# Reading a minibinder's interface with a Knr4/Smi1-like protein

The surface this binder covers is made mostly of loops, where aromatic side chains lie among acidic ones, and it takes in the target's C-terminal end. The target is a Knr4/Smi1-like domain-containing protein from Sphingomonas sanguinis, and the binder is a three-helix minibinder of 63 residues. Every structure and outcome here is a computed prediction, with no laboratory measurement behind it.

Target sequence: MDYRDTFKQWVSTLDKCDLAYRVEYPSENDKEYLEHIFGVDFIRAFKEVGYAGGIELPWTAETLSFFALSEIVEAQAGYRFDANTGQASEAWDANHYVISAWAGDPVTIDVSGVVWFSRHGEGKWQYKRLASNFCEYLNILDRWADFFVIENSKDIFDDDFSIPKSICEEVNKSVINSLGSEEKSNWLEFLFD

Starting binder sequence: RRFQVYDFIQNPKGRELFREWKRAKREVKEKAGSGSEEVEELERLIEELRERMARLMAEMKAQ

Co-folded model of the target and the binder:
Amino acid sequence: MDYRDTFKQWVSTLDKCDLAYRVEYPSENDKEYLEHIFGVDFIRAFKEVGYAGGIELPWTAETLSFFALSEIVEAQAGYRFDANTGQASEAWDANHYVISAWAGDPVTIDVSGVVWFSRHGEGKWQYKRLASNFCEYLNILDRWADFFVIENSKDIFDDDFSIPKSICEEVNKSVINSLGSEEKSNWLEFLFD
Amino acid sequence: RRFQVYDFIQNPKGRELFREWKRAKREVKEKAGSGSEEVEELERLIEELRERMARLMAEMKAQ
């Protein structure tokens, strides 16, 4: 899966949706840490075409904050370590790094490149699989943004403030169609619960 | 375009009610099968919040 093609599509969708974003390149200060998170092949690609982040993605009452590349290192505070003391958090799985957040619910990439989400406030972190790799995660977010903003003009709620079955069915067919049943269930929870 | 539920949710008052409503619904799912009285209280709260949202949204549309 080629990040460079994924990046072009992502930026095109962000522009179509009139979403604010920043294109950034790995800084020398963060390069080694970001290589640890994403791997050297992704960092090479980020240096070549950039990383589009700093985005507030359209969603219901909560906002998916898709962090800018320069924000990722500091974004670990409150998850991997205590923001006040700097001490490592014993509750956090050290193999996971935060790359975005849904309000306070982190989206992580693990050391194998798999993308997960977890709910804060449950007394423990329970990581639920979203995507096999970062490009797959971006491709799904790209399809979601296009579906929500362009195709539906953000009009996906019924009169009871709920998401109709027909919308869930469309999301299954067009946004998350490529995923297995567990990942599909996790995405519907991530987007709508 | 017309005023939608999404526009209601972007208003701070609408957003807060919607968040409370969703929290209560999530709590019912987590407690399903554990305590029926507590679940019934949450279900009453869920309906009350829905009614409050409907009223506030109607007020916003009338403006």
């Amino acid at each position: 899966m080629d990040y460079r093609d994924t990046f072009k599509q992502w930026v095109s969708t962000l522009d179509k949706c009139d979403l604010a974003y920043r294109v950034e390149y790995p800084s020398e200060n963060d390069k080694e840490y970001l290589e640890h998170i994403f791997g050297v092949d992704f960092i090479r690609a980020f240096k070549e075409v950039g990383y589009a982040g700093g985005i507030e993605l359209p969603w219901t009452a909560e906002t998916l904050s898709f962090f800018a590349l320069s924000e990722i290192v500091e974004a670990q505070a409150g998850y991997r370590f205590d923001a006040n003391t700097g001490q490592a958090s014993e509750a956090w799985d050290a193999n996971h790094y935060v790359i975005s957040a849904w309000a306070g619910d982190p989206v992580t990439i693990d050391v194998s490149g798999v993308v997960w989400f977890s709910r804060h406030g449950e007394g423990k972190w329970q990581y639920k699989r979203l995507a096999s790799n970062f490009c797959e995660y971006l491709n799904i977010l790209d399809r979601w943004a296009d579906f929500f903003v362009i195709e539906n003009s953000k009009d996906i709620f019924d009169d009871d403030f709920s998401i109709p079955k027909s919308i869930c069915e469309e999301v299954n067919k067009s946004v998350i169609n490529s995923l297995g049943s567990e990942e599909k269930s996790n995405w519907l929870e991530f987007l709508f619960d | 375009r017309r005023f939608q539920v999404y526009d209601f949710i972007q208003n701070p008052k609408g957003r807060e009610l919607f968040r409370e409503w969703k929290r209560a619904k999530r709590e019912v799912k987590e407690k399903a099968g554990s305590g029926s009285e507590e679940v019934e209280e949450l279900e009453r709260l869920i309906e009350e919040l829905r009614e409050r949202m409907a009223r506030l949204m109607a007020e916003m549309k009338a403006q």

At the start, the binder's first helix lies against target Thr60, Ala61, Phe148, Lys154, Phe157 and Phe161. Its second helix runs past target Ala61, Glu62 and Phe161 toward the terminal Asp193, and its third also touches Phe161. Each candidate adds mutations to the parent sequence, meaning the best design so far, and is compared with it. Mutations are always in the binder.

## Candidate 1

What happens when valine 5 to threonine and phenylalanine 8 to tyrosine are made together in helix 1?

Result: Predicted binding is far weaker, and the parent stays. Val5 packed against target Phe157 and Phe161, and Phe8 against Phe161; the candidate has no reliable docked position. Each mutation brings a hydroxyl group to a nonpolar contact, a plausible cost, though either could be responsible.

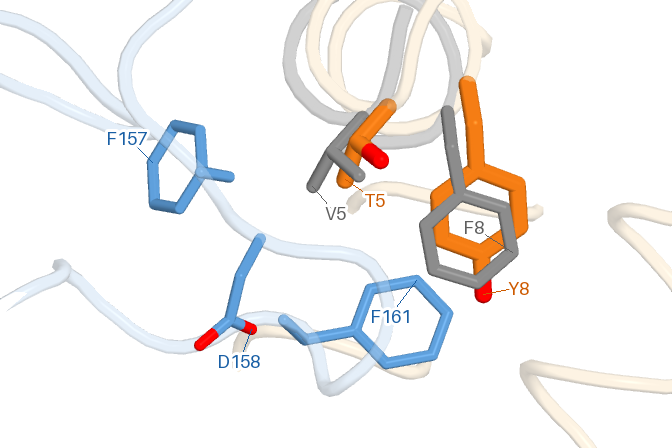
Valine 5 to threonine and phenylalanine 8 to tyrosine beside target Phe157 and Phe161, with old side chains gray, new ones orange and target residues blue. Throughout, dashed lines are the polar contacts of just the one model drawn; the text follows the consensus of the predictions, so the two can differ.

## Candidate 2

How does the binder fare with phenylalanine 18 to aspartate in helix 2 and arginine 50 to glutamate in helix 3?

Result: The pair is predicted to be severely damaging and is dropped. Phe18 rested on target Ala61 and Phe161, while Arg50 grazed Asp160 and Phe161. The model now cannot place the binder with confidence, perhaps because one new negative charge faces a nonpolar patch and the other approaches target Asp160.

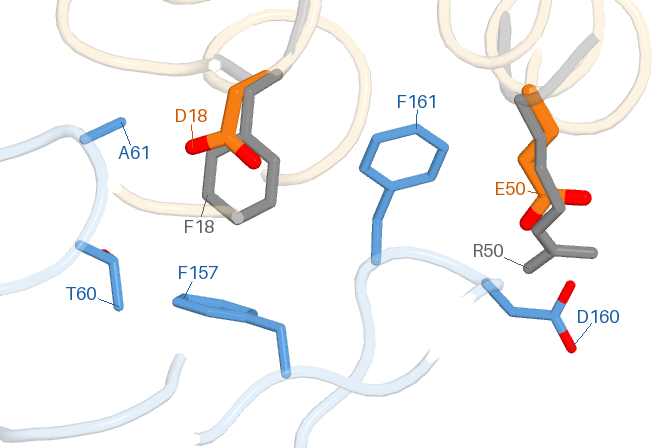
Phenylalanine 18 to aspartate and arginine 50 to glutamate, laid onto the earlier design's pose, near target Ala61, Asp160 and Phe161.

## Candidate 3

What follows from lysine 22 to glycine and lysine 29 to arginine in helix 2, plus arginine 50 to histidine?

Result: The set is predicted to be tolerated, without displacing the parent. Gly22 gives up lysine's hydrogen bonds to the backbone of target Phe192 and Asp193. Arg29 keeps the salt bridge to Asp193, and His50 gains a hydrogen bond to the target backbone at Asp160. Binder Gln4, Gln10 and Arg15 also lose contacts, so either gains offset losses or these interactions matter little.

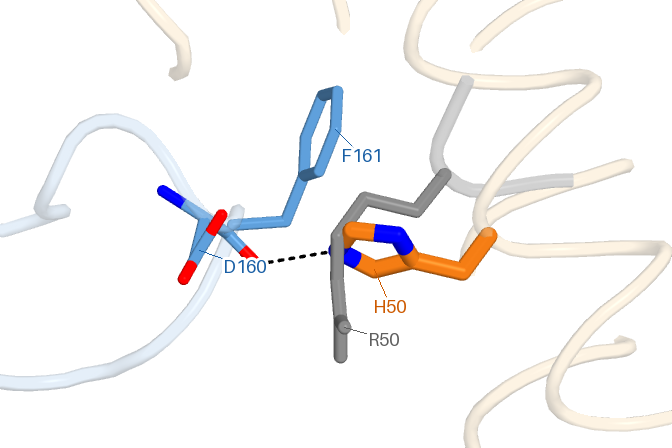
Arginine 50 to histidine beside target Asp160 and Phe161.

## Candidate 4

What is the effect of tyrosine 6 to lysine in helix 1 with arginine 19 to tyrosine in helix 2?

Result: Predicted affinity falls sharply, so the parent is kept. Tyr6 lay against target Phe148 and Lys154, and Arg19 formed a salt bridge with Glu62 and a hydrogen bond to the Ala61 backbone. No dependable binding mode remains. Losing either the ring or the charge pair could explain that.

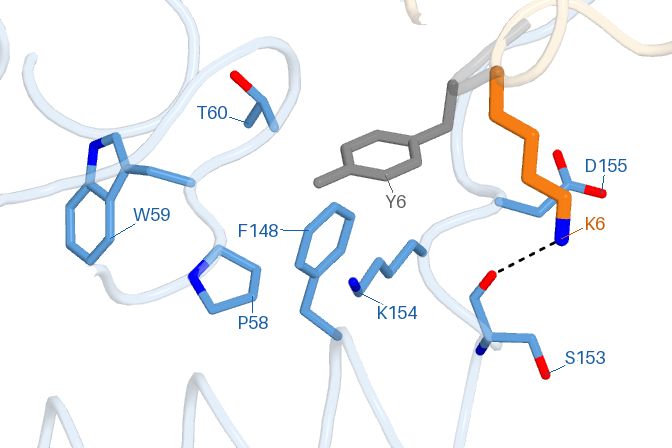
Tyrosine 6 to lysine near target Trp59, Phe148 and Lys154.

## Candidate 5

How does tyrosine 6 to aspartate combine with glutamate 30 to arginine in helix 2?

Result: The modelled interaction gets much weaker, and neither mutation is kept. Arg30 turns a like-charge approach to target Glu122 into a salt bridge. Asp6, however, touches only target Lys154 and loses Phe148, while binder Gln4, Gln10 and Arg15 shed contacts. The missing aromatic packing probably outweighs the new charge pair.

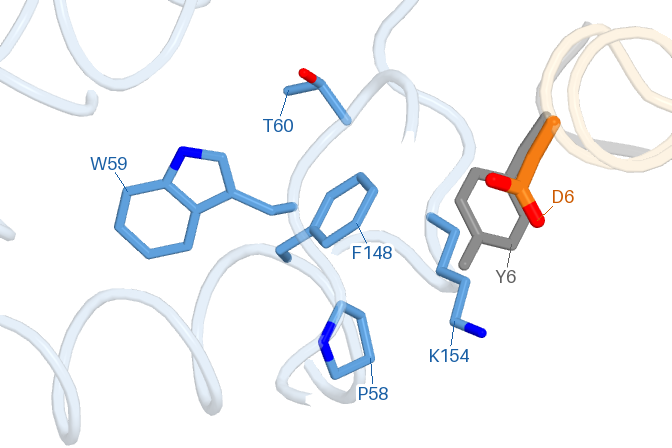
Tyrosine 6 to aspartate near target Phe148 and Lys154.

## Candidate 6

Where do phenylalanine 18 to methionine and alanine 54 to glutamine, in helix 3, leave the design?

Result: This candidate is inferior by the score and is set aside. Met18 keeps target Phe161 but trades Ala61 for Phe157, and Gln54 packs on Phe161, which alanine only brushed. Binder Lys22 gains contacts with target Thr60 and Ala61, but Ile9 loses Phe157, and Gln4 and Gln10 lose hydrogen bonds. Flexible methionine may support this arrangement less well than a ring, although Gln54 could also contribute.

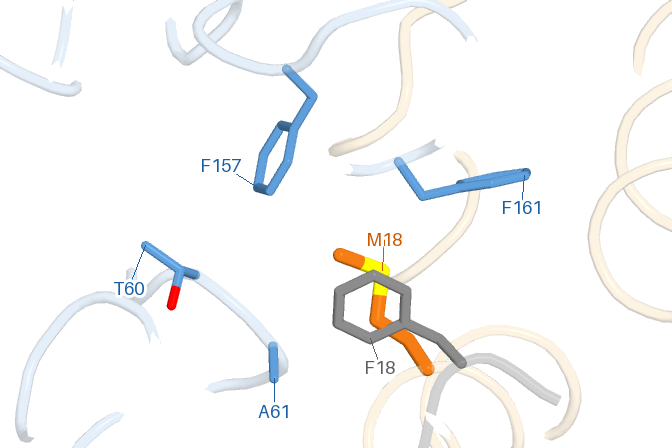
Phenylalanine 18 to methionine among target Ala61, Phe157 and Phe161.

## Candidate 7

What comes of lysine 22 to isoleucine and arginine 26 to tyrosine, both in helix 2?

Result: Predicted binding is much weaker, leaving the parent in place. Both original residues hydrogen-bonded to the backbone at target Asp193, though Arg26 also sat near the like-charged Arg119. The candidate finds no trustworthy pose. Since glycine was tolerated at 22, the likelier causes are the change at 26 or a poor fit of branched isoleucine.

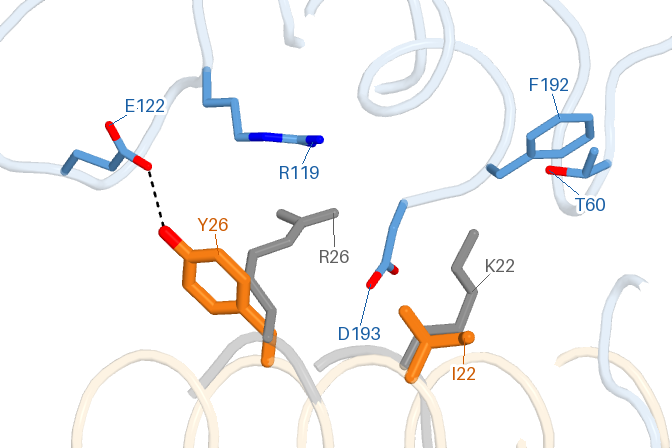
Lysine 22 to isoleucine and arginine 26 to tyrosine near target Arg119, Phe192 and Asp193.

## Candidate 8

What do tyrosine 6 to alanine and glutamine 10 to arginine, in helix 1, do alongside lysine 22 to glutamate?

Result: Together they are predicted to be highly damaging and are discarded. Ala6 touches target Asp155 instead of Phe148 and Lys154. Arg10 keeps the backbone hydrogen bond to target Thr60 and adds one to Lys154, while Glu22 hardly reaches the similarly charged Asp193. Binder Arg15 and Arg19 lose contacts with target Ala61. Tyr6 again looks important, but it has never been changed alone.

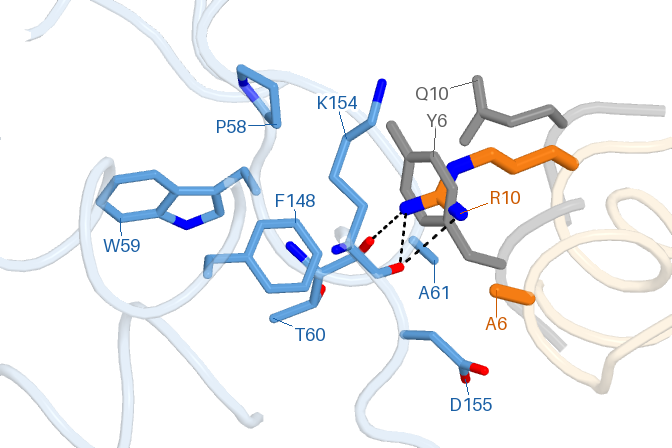
Tyrosine 6 to alanine and glutamine 10 to arginine near target Thr60, Phe148, Lys154 and Asp155.

## Candidate 9

How does the design respond to tryptophan 21 to phenylalanine and glutamate 30 to lysine in helix 2?

Result: Predicted affinity rises, and this becomes the parent sequence. Phe21 packs on target Phe161, as tryptophan did. Lys30 makes no lasting contact here but removes a negative charge near target Glu122. Binder Lys25 gains a hydrogen bond to target Ser162, and Arg50 to the Asp160 backbone. The smaller ring may let these neighbours approach, relief of repulsion may help, or both.

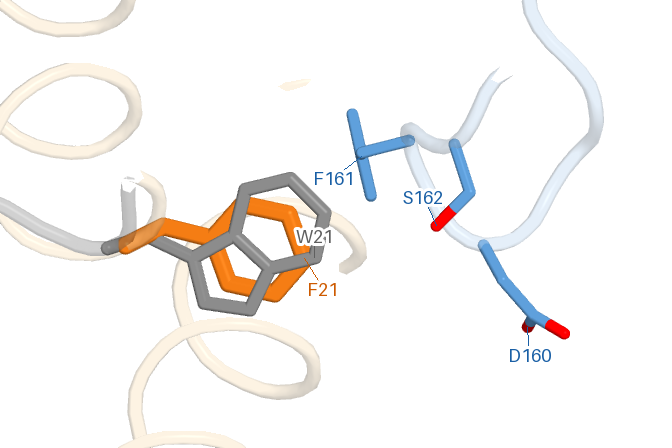
Tryptophan 21 to phenylalanine beside target Asp160, Phe161 and Ser162.

## Candidate 10

What happens with two loop mutations, glutamine 4 to threonine and asparagine 11 to glutamate, plus lysine 22 to methionine?

Result: The combination is predicted to be advantageous, and all three mutations enter the parent sequence. Thr4 still packs on target Asp155 but lacks glutamine's hydrogen bond to the Ser153 backbone. Met22 likewise keeps Asp193 while losing the bond to Phe192. Position 11 has no stable target contact before or after, and binder Lys25 lets go of target Ser162. These contacts do not explain the gain.

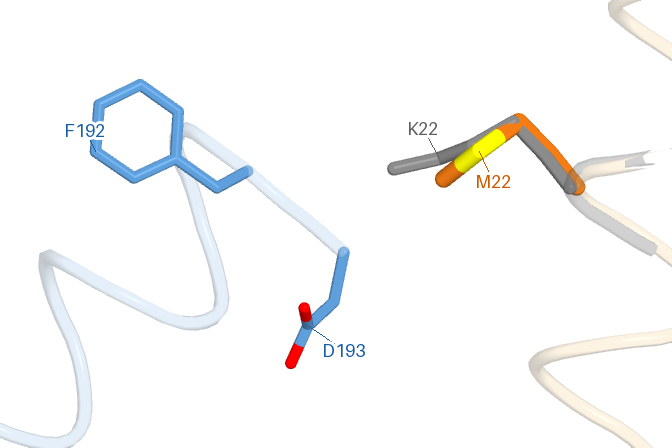
Lysine 22 to methionine beside target Phe192 and Asp193.

## Candidate 11

What results from valine 5 to isoleucine, isoleucine 9 to valine in helix 1, and arginine 26 to serine?

Result: The candidate is far inferior by the score, so the parent stands. Ile5 still meets target Phe157 and Phe161, but the shorter Val9 loses Thr60 and Phe157, touching Ala61 and Glu62. Ser26 forfeits the backbone hydrogen bond to target Asp193, and binder Met22 loses that residue too. Altered helix 1 packing, a looser hold on the target's terminus, or both may be responsible.

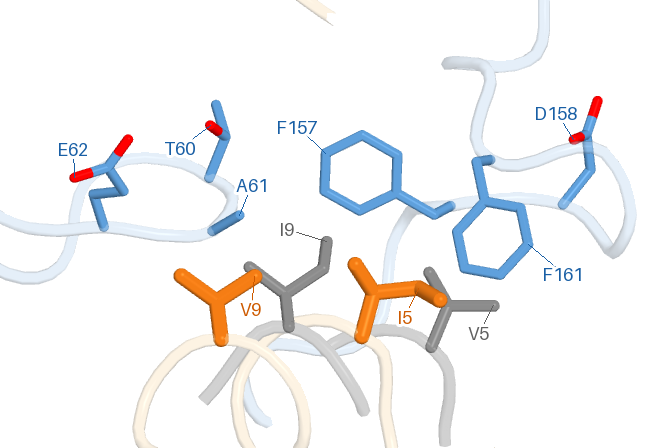
Valine 5 to isoleucine and isoleucine 9 to valine near target Thr60, Ala61, Phe157 and Phe161.

## Candidate 12

How does methionine 22 to lysine perform with arginine 44 to alanine in helix 3?

Result: Predicted binding is essentially unchanged, and the parent is retained. Lys22 restores hydrogen bonds to the backbone of target Phe192 and Asp193, while neither residue at 44 holds a target contact. The bonds seem to add little, possibly because water competes for them.

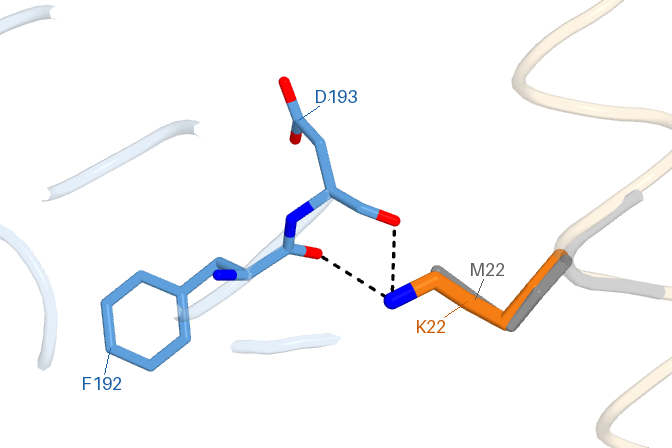
Methionine 22 to lysine beside target Phe192 and Asp193.

## Candidate 13

What is the outcome of glutamate 48 to aspartate, glutamate 51 to glutamine and methionine 57 to lysine, all in helix 3?

Result: These mutations are predicted to be tolerated but are not adopted. Positions 48 and 51 make no consistent target contact in either design. Lys57 packs on target Phe161 as methionine did, presumably through its hydrocarbon stem, and binder Tyr6 picks up target Thr60.

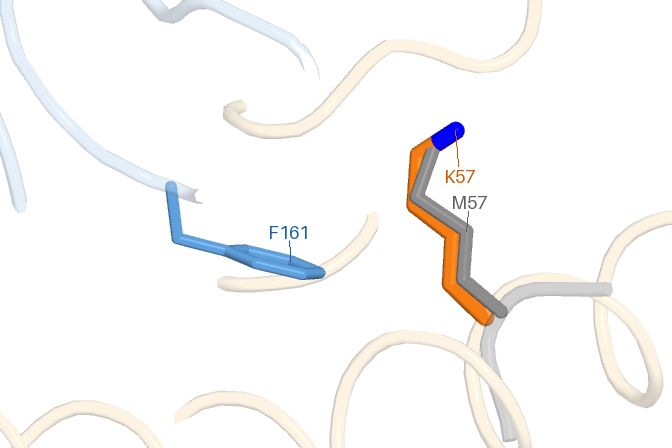
Methionine 57 to lysine beside target Phe161.

## Candidate 14

What does the model make of valine 5 to leucine with lysine 25 to serine in helix 2?

Result: The modelled interaction gets far weaker, and the parent remains. Leu5 still touches target Phe157 and Phe161, but binder Ile9 loses Phe157. Ser25 gives up only a glancing contact with target Ser162. Suspicion therefore falls on leucine, whose different shape may unsettle the neighbouring packing.

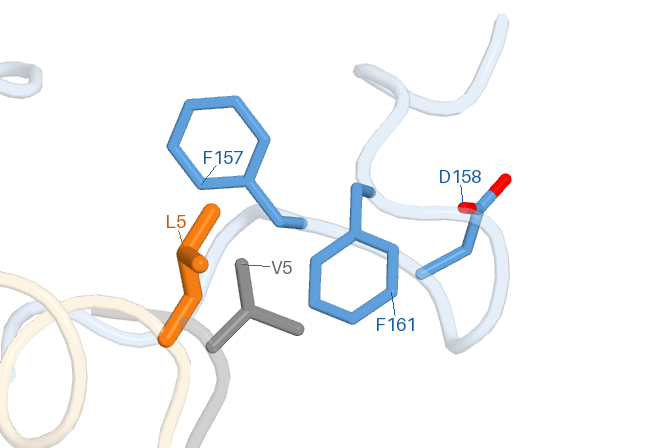
Valine 5 to leucine near target Phe157 and Phe161.

## Candidate 15

How do valine 5 to alanine and arginine 50 to histidine work out together?

Result: Predicted affinity falls steeply, and the pair is not carried forward. Ala5 keeps target Phe161 but no longer reaches Phe157. His50 still hydrogen-bonds to target Asp160 but loses Phe161, and binder Lys29 gains packing on Asp193. Histidine was tolerated in candidate 3, albeit in a different background, so alanine is the likelier cause.

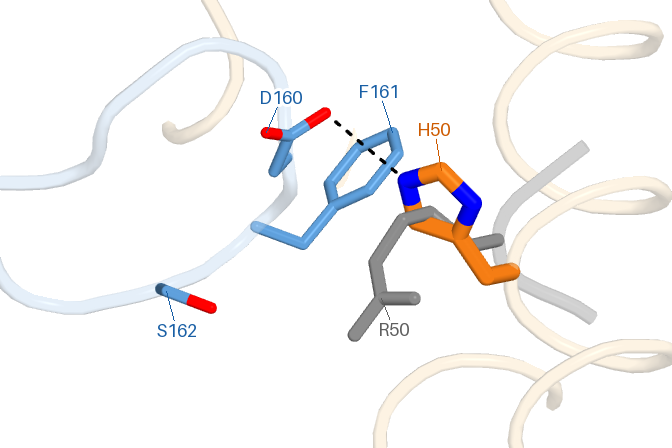
Arginine 50 to histidine beside target Asp160, Phe161 and Ser162.

## Candidate 16

What follows when phenylalanine 3 to tyrosine, in the opening loop, accompanies methionine 22 to lysine?

Result: The modelled interaction holds about level, and the parent continues. Neither ring at position 3 steadily engages the target. Lys22 again bonds to the backbone of target Phe192 and Asp193, and binder Lys25 regains Ser162, with no evident benefit.

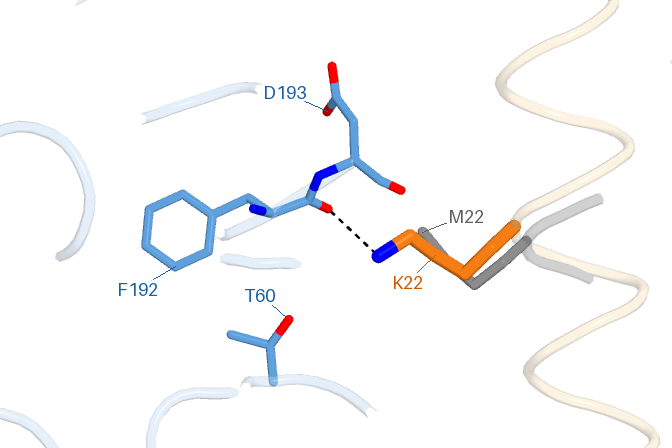
Methionine 22 to lysine with target Thr60, Phe192 and Asp193.

## Candidate 17

What about arginine 1 to serine, at the binder's N-terminus, with methionine 22 to lysine?

Result: Candidate and parent are comparable by the score, so the parent stays. Position 1 has no persistent target contact either way. Lys22 bonds to the target backbone at Phe192, while binder Arg15 gains target Glu62 and Lys25 gains Ser162. Lysine's repeated neutrality suggests that Met22 was not the main source of candidate 10's gain.

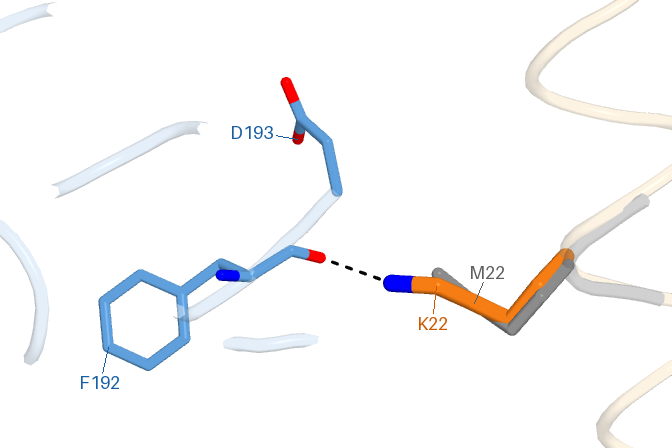
Methionine 22 to lysine next to target Phe192 and Asp193.

## Candidate 18

How does arginine 19 to methionine fare with methionine 53 to phenylalanine and alanine 54 to phenylalanine in helix 3?

Result: The trio is predicted to be very damaging and is dropped. Arg19 paired with target Glu62, Met53 packed on Phe161, and Ala54 skimmed that same ring. The binder now has no convincing placement. The lost salt bridge, crowding from the added rings, or both could account for this.

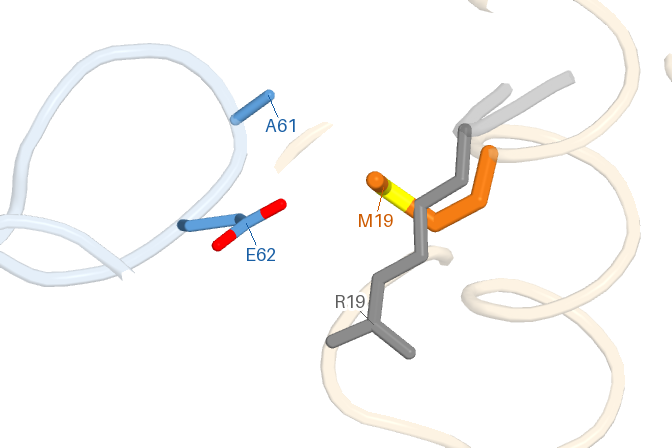
Arginine 19 to methionine near target Ala61 and Glu62.

## The best design and what the target wants

Candidate 10 is the best overall, with a confidently modelled interface and stronger predicted binding than the start. It carries glutamine 4 to threonine, asparagine 11 to glutamate, tryptophan 21 to phenylalanine, lysine 22 to methionine and glutamate 30 to lysine.

Final binder sequence: RRFTVYDFIQEPKGRELFREFMRAKREVKKKAGSGSEEVEELERLIEELRERMARLMAEMKAQ

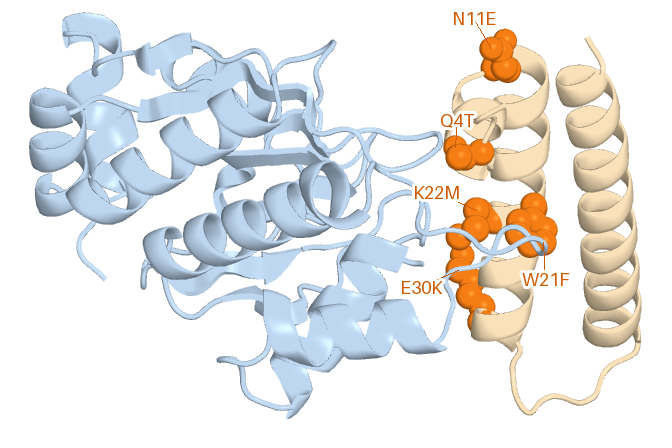
The whole final complex, with the target pale blue, the binder pale orange and side chains that differ from the start as orange spheres.

Because mutations came in groups, preferences at single positions are inferences. The predictions favor a closely fitted nonpolar face over target Ala61, Phe157 and Phe161, built from binder Val5, Phe8, Ile9, Phe18, Phe21 and Met53. Every candidate that replaced Val5, whether with something smaller, larger or more polar, fared much worse. So did each that removed the Tyr6 ring, which lies against target Trp59, Phe148 and Lys154 in the final model.

Around that face, the predictions favor positive binder side chains opposite target acids: Arg19 at Glu62, Arg50 at Asp160, Lys30 at Glu122, and Arg26 and Lys29 at Asp193. Position 22 accepts lysine or methionine, and position 57 does too. They argue against negative charges facing those acids, polar groups within the nonpolar face, and extra bulk at 53 and 54, and they give little reward for added hydrogen bonds at the interface's edge.